A lone tryptophan lies among several methionines on the helical surface of our target, a viral A-type inclusion protein from Cytophagales. The binder is an antibody Fv, with VH and VL each numbered sequentially.

Target sequence: MRNAQAIAFSLLLLAGCQSGGNNAEKLEMEVMKVHDEVMPRMDELMDLKSQISTRISRLDSLAAASPSASSLDSLKQDGIATNQALAEADSLMMTWMNQYNPDTLKVLDEAGAVSYLSREKEKIGRVKEKFSSSIERAKKYLQSNP

Starting design: VH: QVQLQQSGAELVKPGASVKLSCKASGYILRYQYSYWVKQRPGQGLEWIGEIKLDSGKTNFNEKFKSKATLTVDKSSSTAYMQLSSLTSEDSAVYYCTRNMGPAYWGQGTLVTVSA VL: DIQMTQSPASLSVSVGETVTITCRASENIFNNLAWYQQKQGKSPQLLVYAASNLQDGVPSRFSGSGSGTQYSLKINSLQSEDFGSYYCQHSLLYPFTFGGGTKLEIK

The two are predicted to dock like this:
């Protein structure tokens, strides 16, 4: 008898769960915002890969002309590591775009959708960090090696 | 899930032009890239070029720069490739893709150039 | 343009064998390399990206490796569904050229 009224009261609390639908929608917008901030930088990333590849070729030519310049090997190794960082950022973005599937949301309840989108927000946030750090590294490298 | 639907097979005469289409359906992210790939019968894959779907900017393999024109209609999520001044060397299957290092490929469009 | 030299051009193997396909770039491509599988009459499908990362849904018997100018695709314990053609492609600099392909045939 007393628990029947508690059950009915719990059903009225389900109306509060509809405001949780706003949380999943808000998270999806935040995920898309990060995606839309990162992707325009792809052109810059591709251009930096090209510039660093050219610089590495110049360092090879300079090293052939001056074999005793040990700093040229260090600059070459830093350029190689920098282009690998750019390639990793590229592949992380590609991976996220290939794996992100909004159809997953269609089969989840509100709590599941929030959990999924929170994880996707964290993933795309790490992609943004990798883009920013690899691009900044590449710019510094090119400034130091005109 | 993204699906790429390409236009149907083309039988065309030498010297003509053809315009191939590649329409995406499903959930479509902004700022995607699409590129096109040629495969002659029994041959390997050749990268033709890419188009950025948000800006329409293109990059081409120089081999195809005078042969192919890439365009996009953002409102319909459709990429287009026009092939001009067709010869028998243009007879091939043409694939479209989405994203860098693409997980999504169209089914291919067969173009046959025959007098 | 960066040239991608793929070997062997064809290979005849039995189910259960281990296969290695190689791809050499004409210059350092810094792991900007993908591997594709193309089954007879089908579109290519991505297997590996960034030299060593397995695309979701690809069986773990596939693996990519390499760096610099030398890259490999390995298929452990070959299955009957693995026959077809395999292509490498770089994505360092335009144009993004493919290797010549490897046709994998069942012996």
């Amino acid at each position: 008898m007393r628990n029947a009224q508690a059950i009915a009261f719990s059903l009225l609390l389900l109306a509060g769960c509809q405001s949780g639908g706003n949380n999943a929608e808000k998270l999806e917008m935040e995920v898309m915002k990060v995606h839309d901030e990162v992707m325009p930088r792809m052109d810059e990333l591709m251009d930096l890969k090209s510039q660093i590849s050219t610089r590495i070729s110049r360092l090879d030519s300079l090293a052939a002309a001056s074999p005793s310049a040990s700093s040229l090997d260090s600059l070459k190794q830093d350029g190689i590591a920098t282009n690998q960082a750019l390639a990793e950022a590229d592949s992380l973005m590609m991976t996220w775009m290939n794996q992100y599937n909004p159809d997953t949301l269609k089969v989840l309840d509100e709590a599941g959708a929030v959990s999924y989108l929170s994880r996707e927000k964290e993933k795309i946030g790490r992609v943004k960090e990798k883009f920013s750090s690899s691009i900044e590294r590449a710019k510094k490298y090119l400034q130091s090696n005109p | 899930q993204v699906q790429l639907q390409q236009s149907g097979a083309e039988l065309v005469k030498p010297g003509a032009s053809v315009k191939l289409s590649c329409k995406a359906s499903g959930y479509i992210l902004r700022y995607q890239y699409s590129y096109w790939v040629k495969q002659r019968p029994g041959q390997g894959l050749e990268w033709i070029g890419e188009i950025k779907l948000d800006s329409g900017k293109t990059n081409f393999n120089e081999k195809f720069k005078s042969k192919a024109t890439l365009t996009v209609d953002k409102s319909s999520s459709t990429a287009y490739m026009q092939l001009s001044s067709l010869t028998s060397e243009d007879s091939a299957v043409y694939y479209c893709t989405r994203n860098m290092g693409p997980a999504y490929w169209g089914q291919g469009t067969l173009v046959t150039v025959s007098a | 343009d960066i040239q991608m030299t793929q070997s062997p051009a064809s290979l005849s193997v039995s189910v259960g064998e281990t296969v290695t396909i190689t791809c050499r770039a004409s210059e350092n491509i810094f792991n900007n390399l993908a591997w594709y599988q193309q089954k007879q009459g089908k579109s290519p499908q991505l297997l590996v990206y960034a030299a060593s990362n397995l695309q979701d849904g690809v069986p773990s018997r596939f693996s990519g490796s390499g760096s610099g100018t030398q890259y490999s695709l390995k298929i452990n314990s070959l299955q009957s569904e693995d026959f077809g053609s395999y292509y490498c492609q770089h994505s360092l600099l335009y144009p993004f050229t493919f290797g010549g392909g490897t046709k994998l045939e069942i012996k």

Every structure and binding outcome here comes from a computer model's assessment of the interface, with nothing measured.

## VH 29 and 57

What do L to F at position 29 and K to R at position 57, both in VH, achieve? The modelled interaction is essentially unchanged, and the starting design stays. In CDR-H1, F29 keeps leucine's contacts with target M32, H35 and M97 and adds W96 and Y100. In CDR-H2, R57 forms a salt bridge with target D43, which lysine only grazes. Extra contacts need not bring a gain.

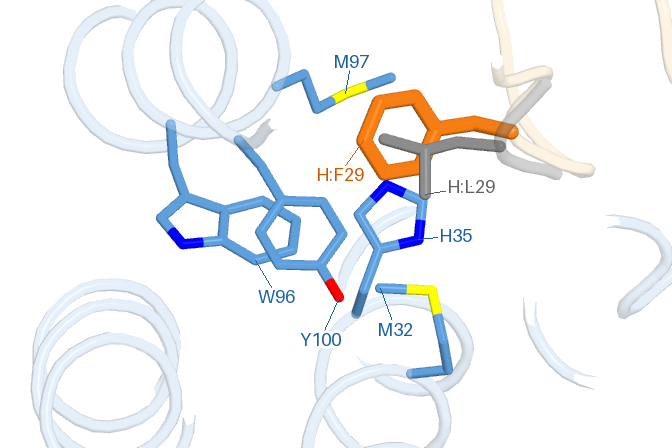
VH L to F at position 29, with the old side chain gray, the new one orange, and target M32, H35, W96, M97 and Y100 blue. Each close-up shows one of several predicted models, with close polar atoms joined by dashes; the discussion ignores those that don't recur across predictions.

## VL 30 and 55

How does VL take F to S at position 30 with Q to K at position 55? This variant underperforms badly in silico. F30, in CDR-L1, rests against target I56, I80 and N83, while Q55, in CDR-L2, just brushes target N98. The variant has no reliable placement, so its contacts are unknown. Losing the ring's hydrophobic surface is a plausible cause, but the added charge may matter too.

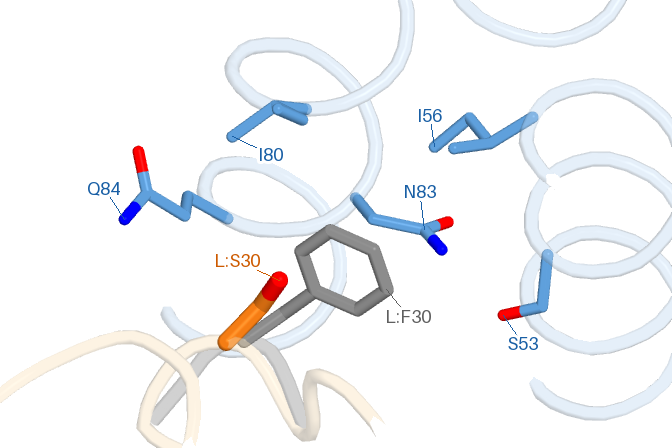
VL F to S at position 30, overlaid on the earlier pose, near target S53, I56, I80, N83 and Q84.

## VH 102

Does P to L at position 102 of VH matter? The modelled interaction holds level, so the substitution is set aside. Neither side chain at this CDR-H3 position touches the target consistently. Nearby, VH M100 takes over from VH Y33 against target M42.

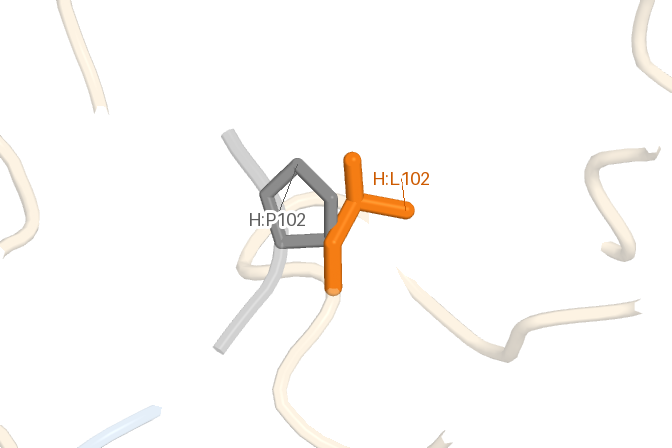
VH P to L at position 102, with no target residue close enough to draw.

## VH 33

What about Y to H at position 33 of VH? The variant performs much like the starting design in silico and is not kept. The CDR-H1 tyrosine lies against target M39 and M42, whereas histidine makes no lasting contact. Those tyrosine contacts appear dispensable.

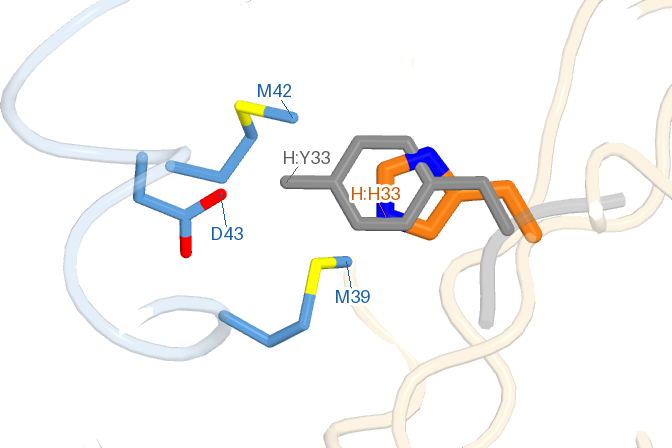
VH Y to H at position 33, beside target M39, M42 and D43.

## VH 31

And Y to W at position 31 of VH, in the same loop? The modelled interaction gets weaker. Tyrosine meets target D36, M39 and P40, but tryptophan keeps only the last two. The binder shifts: VH M100 reaches target M39, while VH L29 leaves target M32 and M97, and VH Y27 leaves target P102. The larger ring seems to unseat its neighbours.

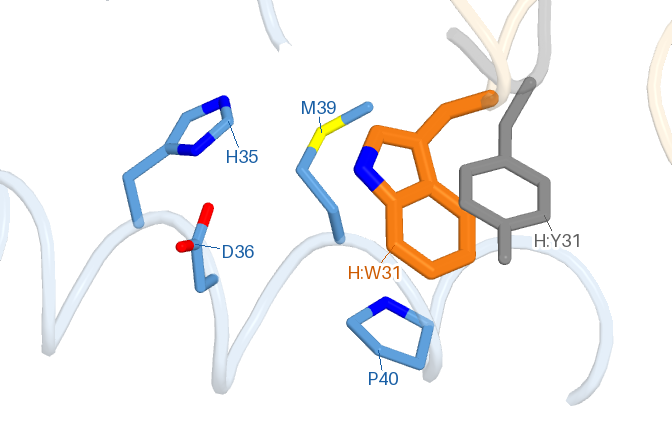
VH Y to W at position 31, the new pose beside target H35, D36, M39 and P40.

## VL 32

What follows from N to S at position 32 of VL? This variant outperforms the starting design in silico and becomes the best design so far. In CDR-L1, asparagine hydrogen-bonds to target K49, while serine merely skims target A87. The contacts do not explain the gain, though that hydrogen bond is evidently not required.

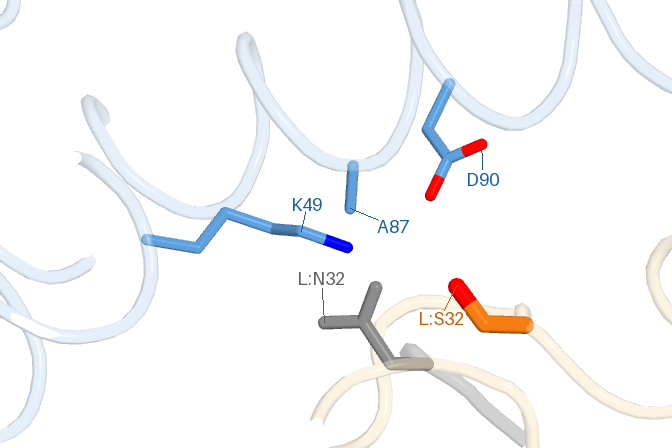
VL N to S at position 32, near target K49, A87 and D90.

## VH 102 with VL 32 and 93

Now, what if VH takes P to L at position 102, while VL takes S to L at position 32 and L to M at position 93? The modelled interaction gets stronger, and all three are carried forward. VL L32 nestles against target K49, A87, D90 and S91, plausibly filling space that serine leaves open. In CDR-L3, M93 keeps target S50 and trades K49 for S53. VH L102 loses proline's faint contacts with target M97 and N98.

Elsewhere, VH L29 gains target H35, VL Y49 gains target M94, and VL S91 makes a backbone hydrogen bond to target K49. The earlier neutral result at VH 102 points toward the VL substitutions, but neither is isolated.

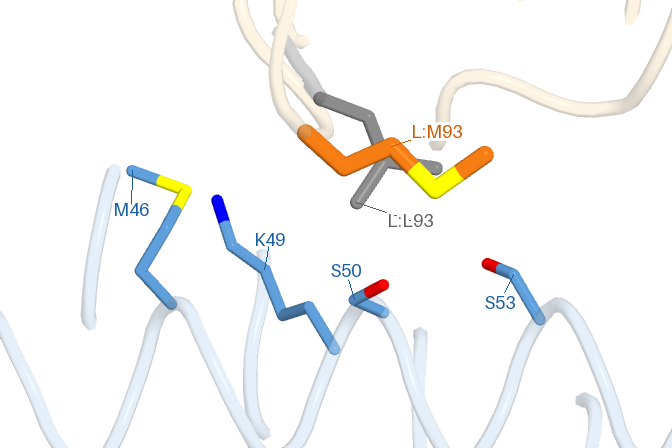
VL L to M at position 93, with target M46, K49, S50 and S53.

## VH 101

How does G to Q at position 101 of VH fare? It underperforms the best design so far by a wide margin in silico. This CDR-H3 glycine sits lightly against target M94 and N98, while glutamine, in a shifted pose, only skirts A87, D90 and S91. VH L29 loses target H35, VL M93 loses target S53, and VL N53 loses its hydrogen bond to target T95. The loop may need glycine's small size or backbone freedom.

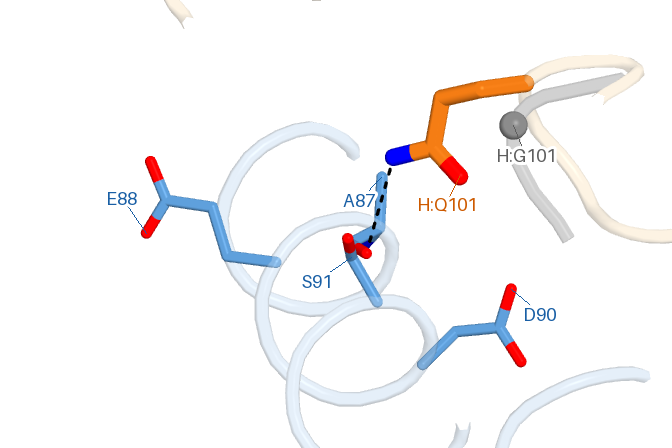
VH G to Q at position 101, with the old binder overlaid on the new pose, near target A87, E88, D90 and S91.

## VH 27 and 29

Suppose VH takes Y to N at position 27 and L to N at position 29: what then? The modelled interaction becomes far weaker. Y27 leans on target Y100 and P102, and L29 on target M32, H35 and M97. The variant adopts a different pose, with N27 grazing target A8 and N29 holding no regular contact. Small polar amides probably cannot cover this largely hydrophobic patch, though the blame cannot be divided.

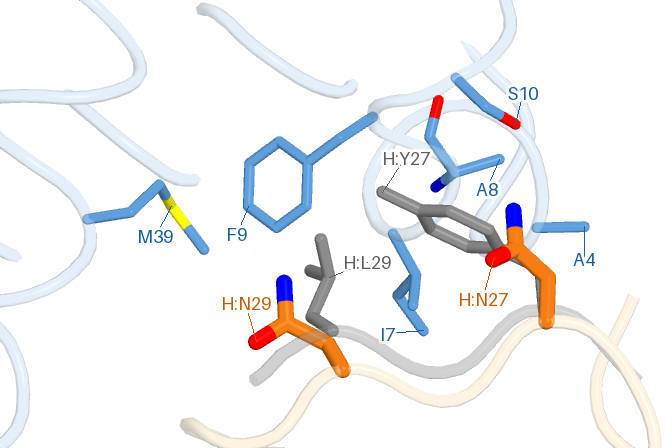
VH Y to N at position 27 and L to N at position 29, with the old binder overlaid on the new pose, near target A4, I7, A8, F9, S10 and M39.

## VH 30 and 52

What comes of R to G at position 30 and K to R at position 52 in VH? In silico, the pair underperforms severely. R52, in CDR-H2, preserves lysine's salt bridge to target D43. G30, in CDR-H1, gives up arginine's salt bridge to target D36 and only brushes H35, M39 and M97. As the binder shifts, VH L29, VH Y31 and VL F30 lose target H35, P40 and A87, respectively. The missing charge pair is the likelier culprit.

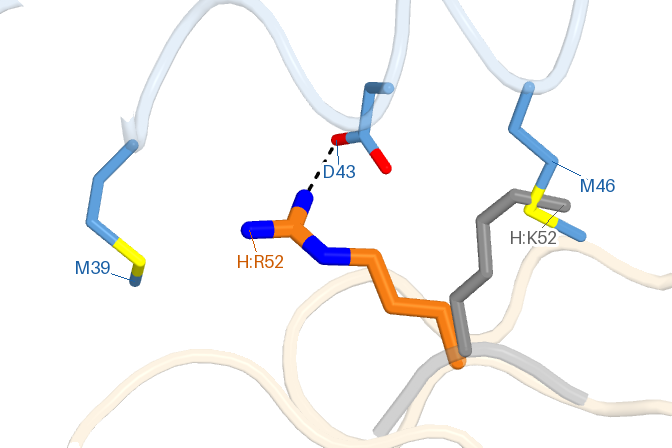
VH K to R at position 52, with the old binder overlaid on the new pose, beside target M39, D43 and M46.

## VH 101 with VL 93

Where do G to Y at position 101 of VH and M to P at position 93 of VL lead? To a much weaker modelled interaction. Unlike glycine, Y101 presses against target D90 and M94 and hydrogen-bonds to D90; VH M100 also reaches M94. But P93 abandons target S50 and S53, VL L92 loses its backbone hydrogen bond to target K49, and VH L29 loses target H35. Proline may distort CDR-L3, and replacing the glycine may again be costly.

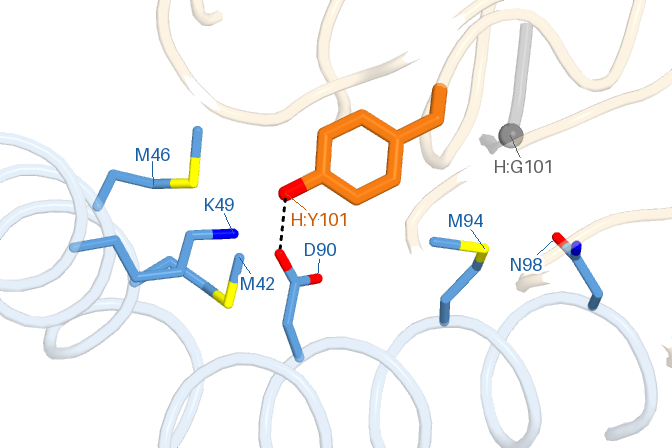
VH G to Y at position 101, among target M42, M46, K49, D90, M94 and N98.

## VH 33 and 100

What happens with Y to I at position 33 and M to T at position 100 in VH? The modelled interaction hardly moves, and neither is adopted. I33 forfeits tyrosine's contact with target M39 and its hydrogen bond to D43. In CDR-H3, methionine rests on target M97, whereas threonine only skims M94 and M97. Both positions seem forgiving.

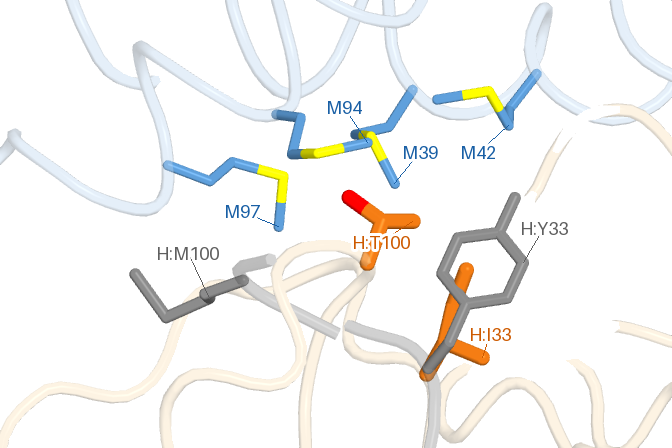
VH M to T at position 100 and Y to I at position 33, with the old binder overlaid on the new pose, near target M39, M42, M94 and M97.

## VL 49 and 92

What do Y to R at position 49 and L to F at position 92 do in VL? Together they outperform the best design so far in silico, and both are kept. At framework position 49, tyrosine lies against target M94, T95 and N98; arginine retains N98 and hydrogen-bonds to T95. In CDR-L3, F92 keeps leucine's side-chain contact and backbone hydrogen bond with target K49 and extends to N83. Either could supply the gain, which comes despite VL L32 and S91 losing target K49 and VL N53 losing target T95.

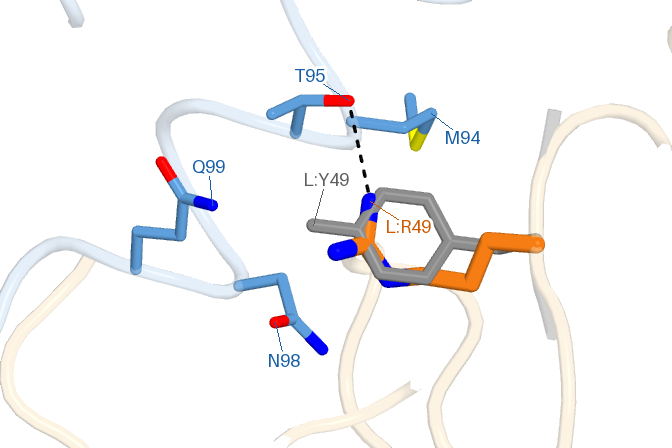
VL Y to R at position 49, beside target M94, T95, N98 and Q99.

## VL 91

How much does S to T at position 91 of VL change? A great deal: the modelled interaction is far weaker. This CDR-L3 serine makes only glancing contact with target M46, K49 and D90, and the threonine variant yields no trustworthy pose. The added methyl group may crowd the loop, but the contacts cannot confirm that.

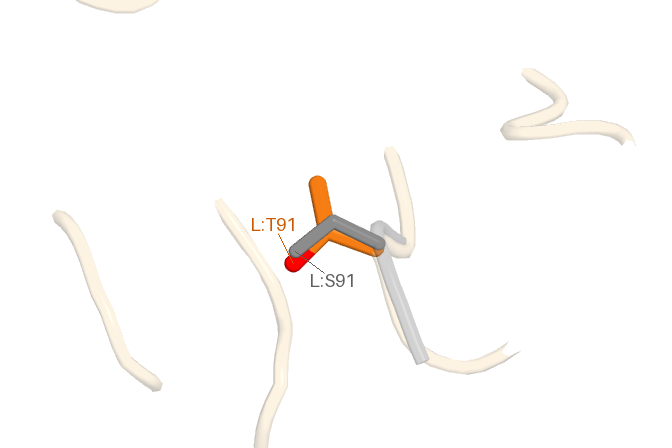
VL S to T at position 91, overlaid on the earlier pose, with no target residue close enough to draw.

## VH 28 with VL 30 and 55

What of I to T at position 28 of VH, with F to Y at position 30 and Q to E at position 55 of VL? The variant matches the best design so far in silico and does not replace it. VH 28, in CDR-H1, has no persistent target contact either way. VL Y30 covers target I80, N83, Q84 and A87 just as phenylalanine does, and VL E55 preserves the hydrogen bond to target N98.

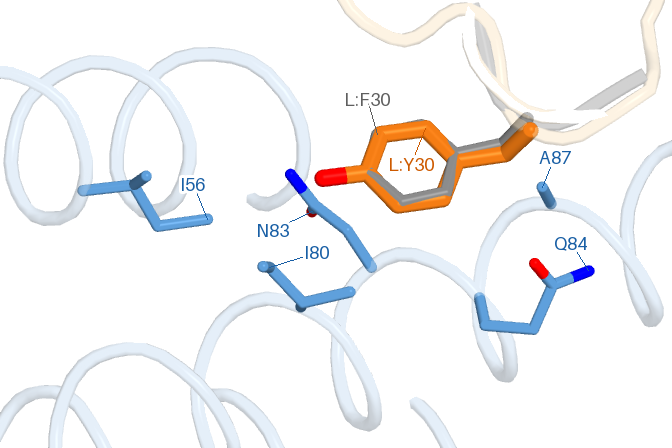
VL F to Y at position 30, near target I56, I80, N83, Q84 and A87.

## What the target wants

The best design overall carries P to L at position 102 of VH and, in VL, N to L at position 32, Y to R at position 49, L to F at position 92 and L to M at position 93. It far outperforms the starting design in silico, with a confidently predicted interface.

Final design: VH: QVQLQQSGAELVKPGASVKLSCKASGYILRYQYSYWVKQRPGQGLEWIGEIKLDSGKTNFNEKFKSKATLTVDKSSSTAYMQLSSLTSEDSAVYYCTRNMGLAYWGQGTLVTVSA VL: DIQMTQSPASLSVSVGETVTITCRASENIFNLLAWYQQKQGKSPQLLVRAASNLQDGVPSRFSGSGSGTQYSLKINSLQSEDFGSYYCQHSFMYPFTFGGGTKLEIK

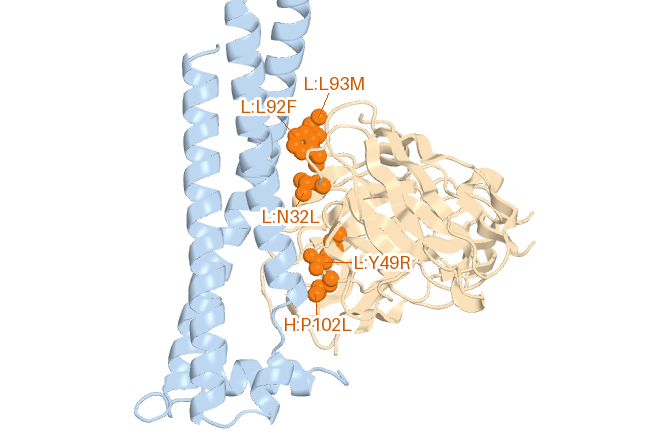
The final complex, with the target pale blue, the binder pale orange and side chains that differ from the start as orange spheres.

So what do the predictions favor? In VH, they favor a hydrophobic residue at 29 against target M32, H35 and M97, tyrosine at 31 over target M39 and P40, and positive charges at 30 and 52 facing target D36 and D43. VH 33, 100 and 102 appear tolerant.

In VL, they favor an aromatic ring at 30 beside target I80, leucine at 32 against target A87, and hydrogen-bonding side chains at 49 and 55 for target T95 and N98. F92 and M93 cover the stretch from target K49 to S53, while VL Y94 and F96 meet target M46. Several of these preferences rest on combined substitutions.

The predictions argue against enlarging VH Y31, VH G101 or VL S91, and more tentatively against proline at VL 93, glycine at VH 30, or small polar residues at VH 27 and 29 or VL 30.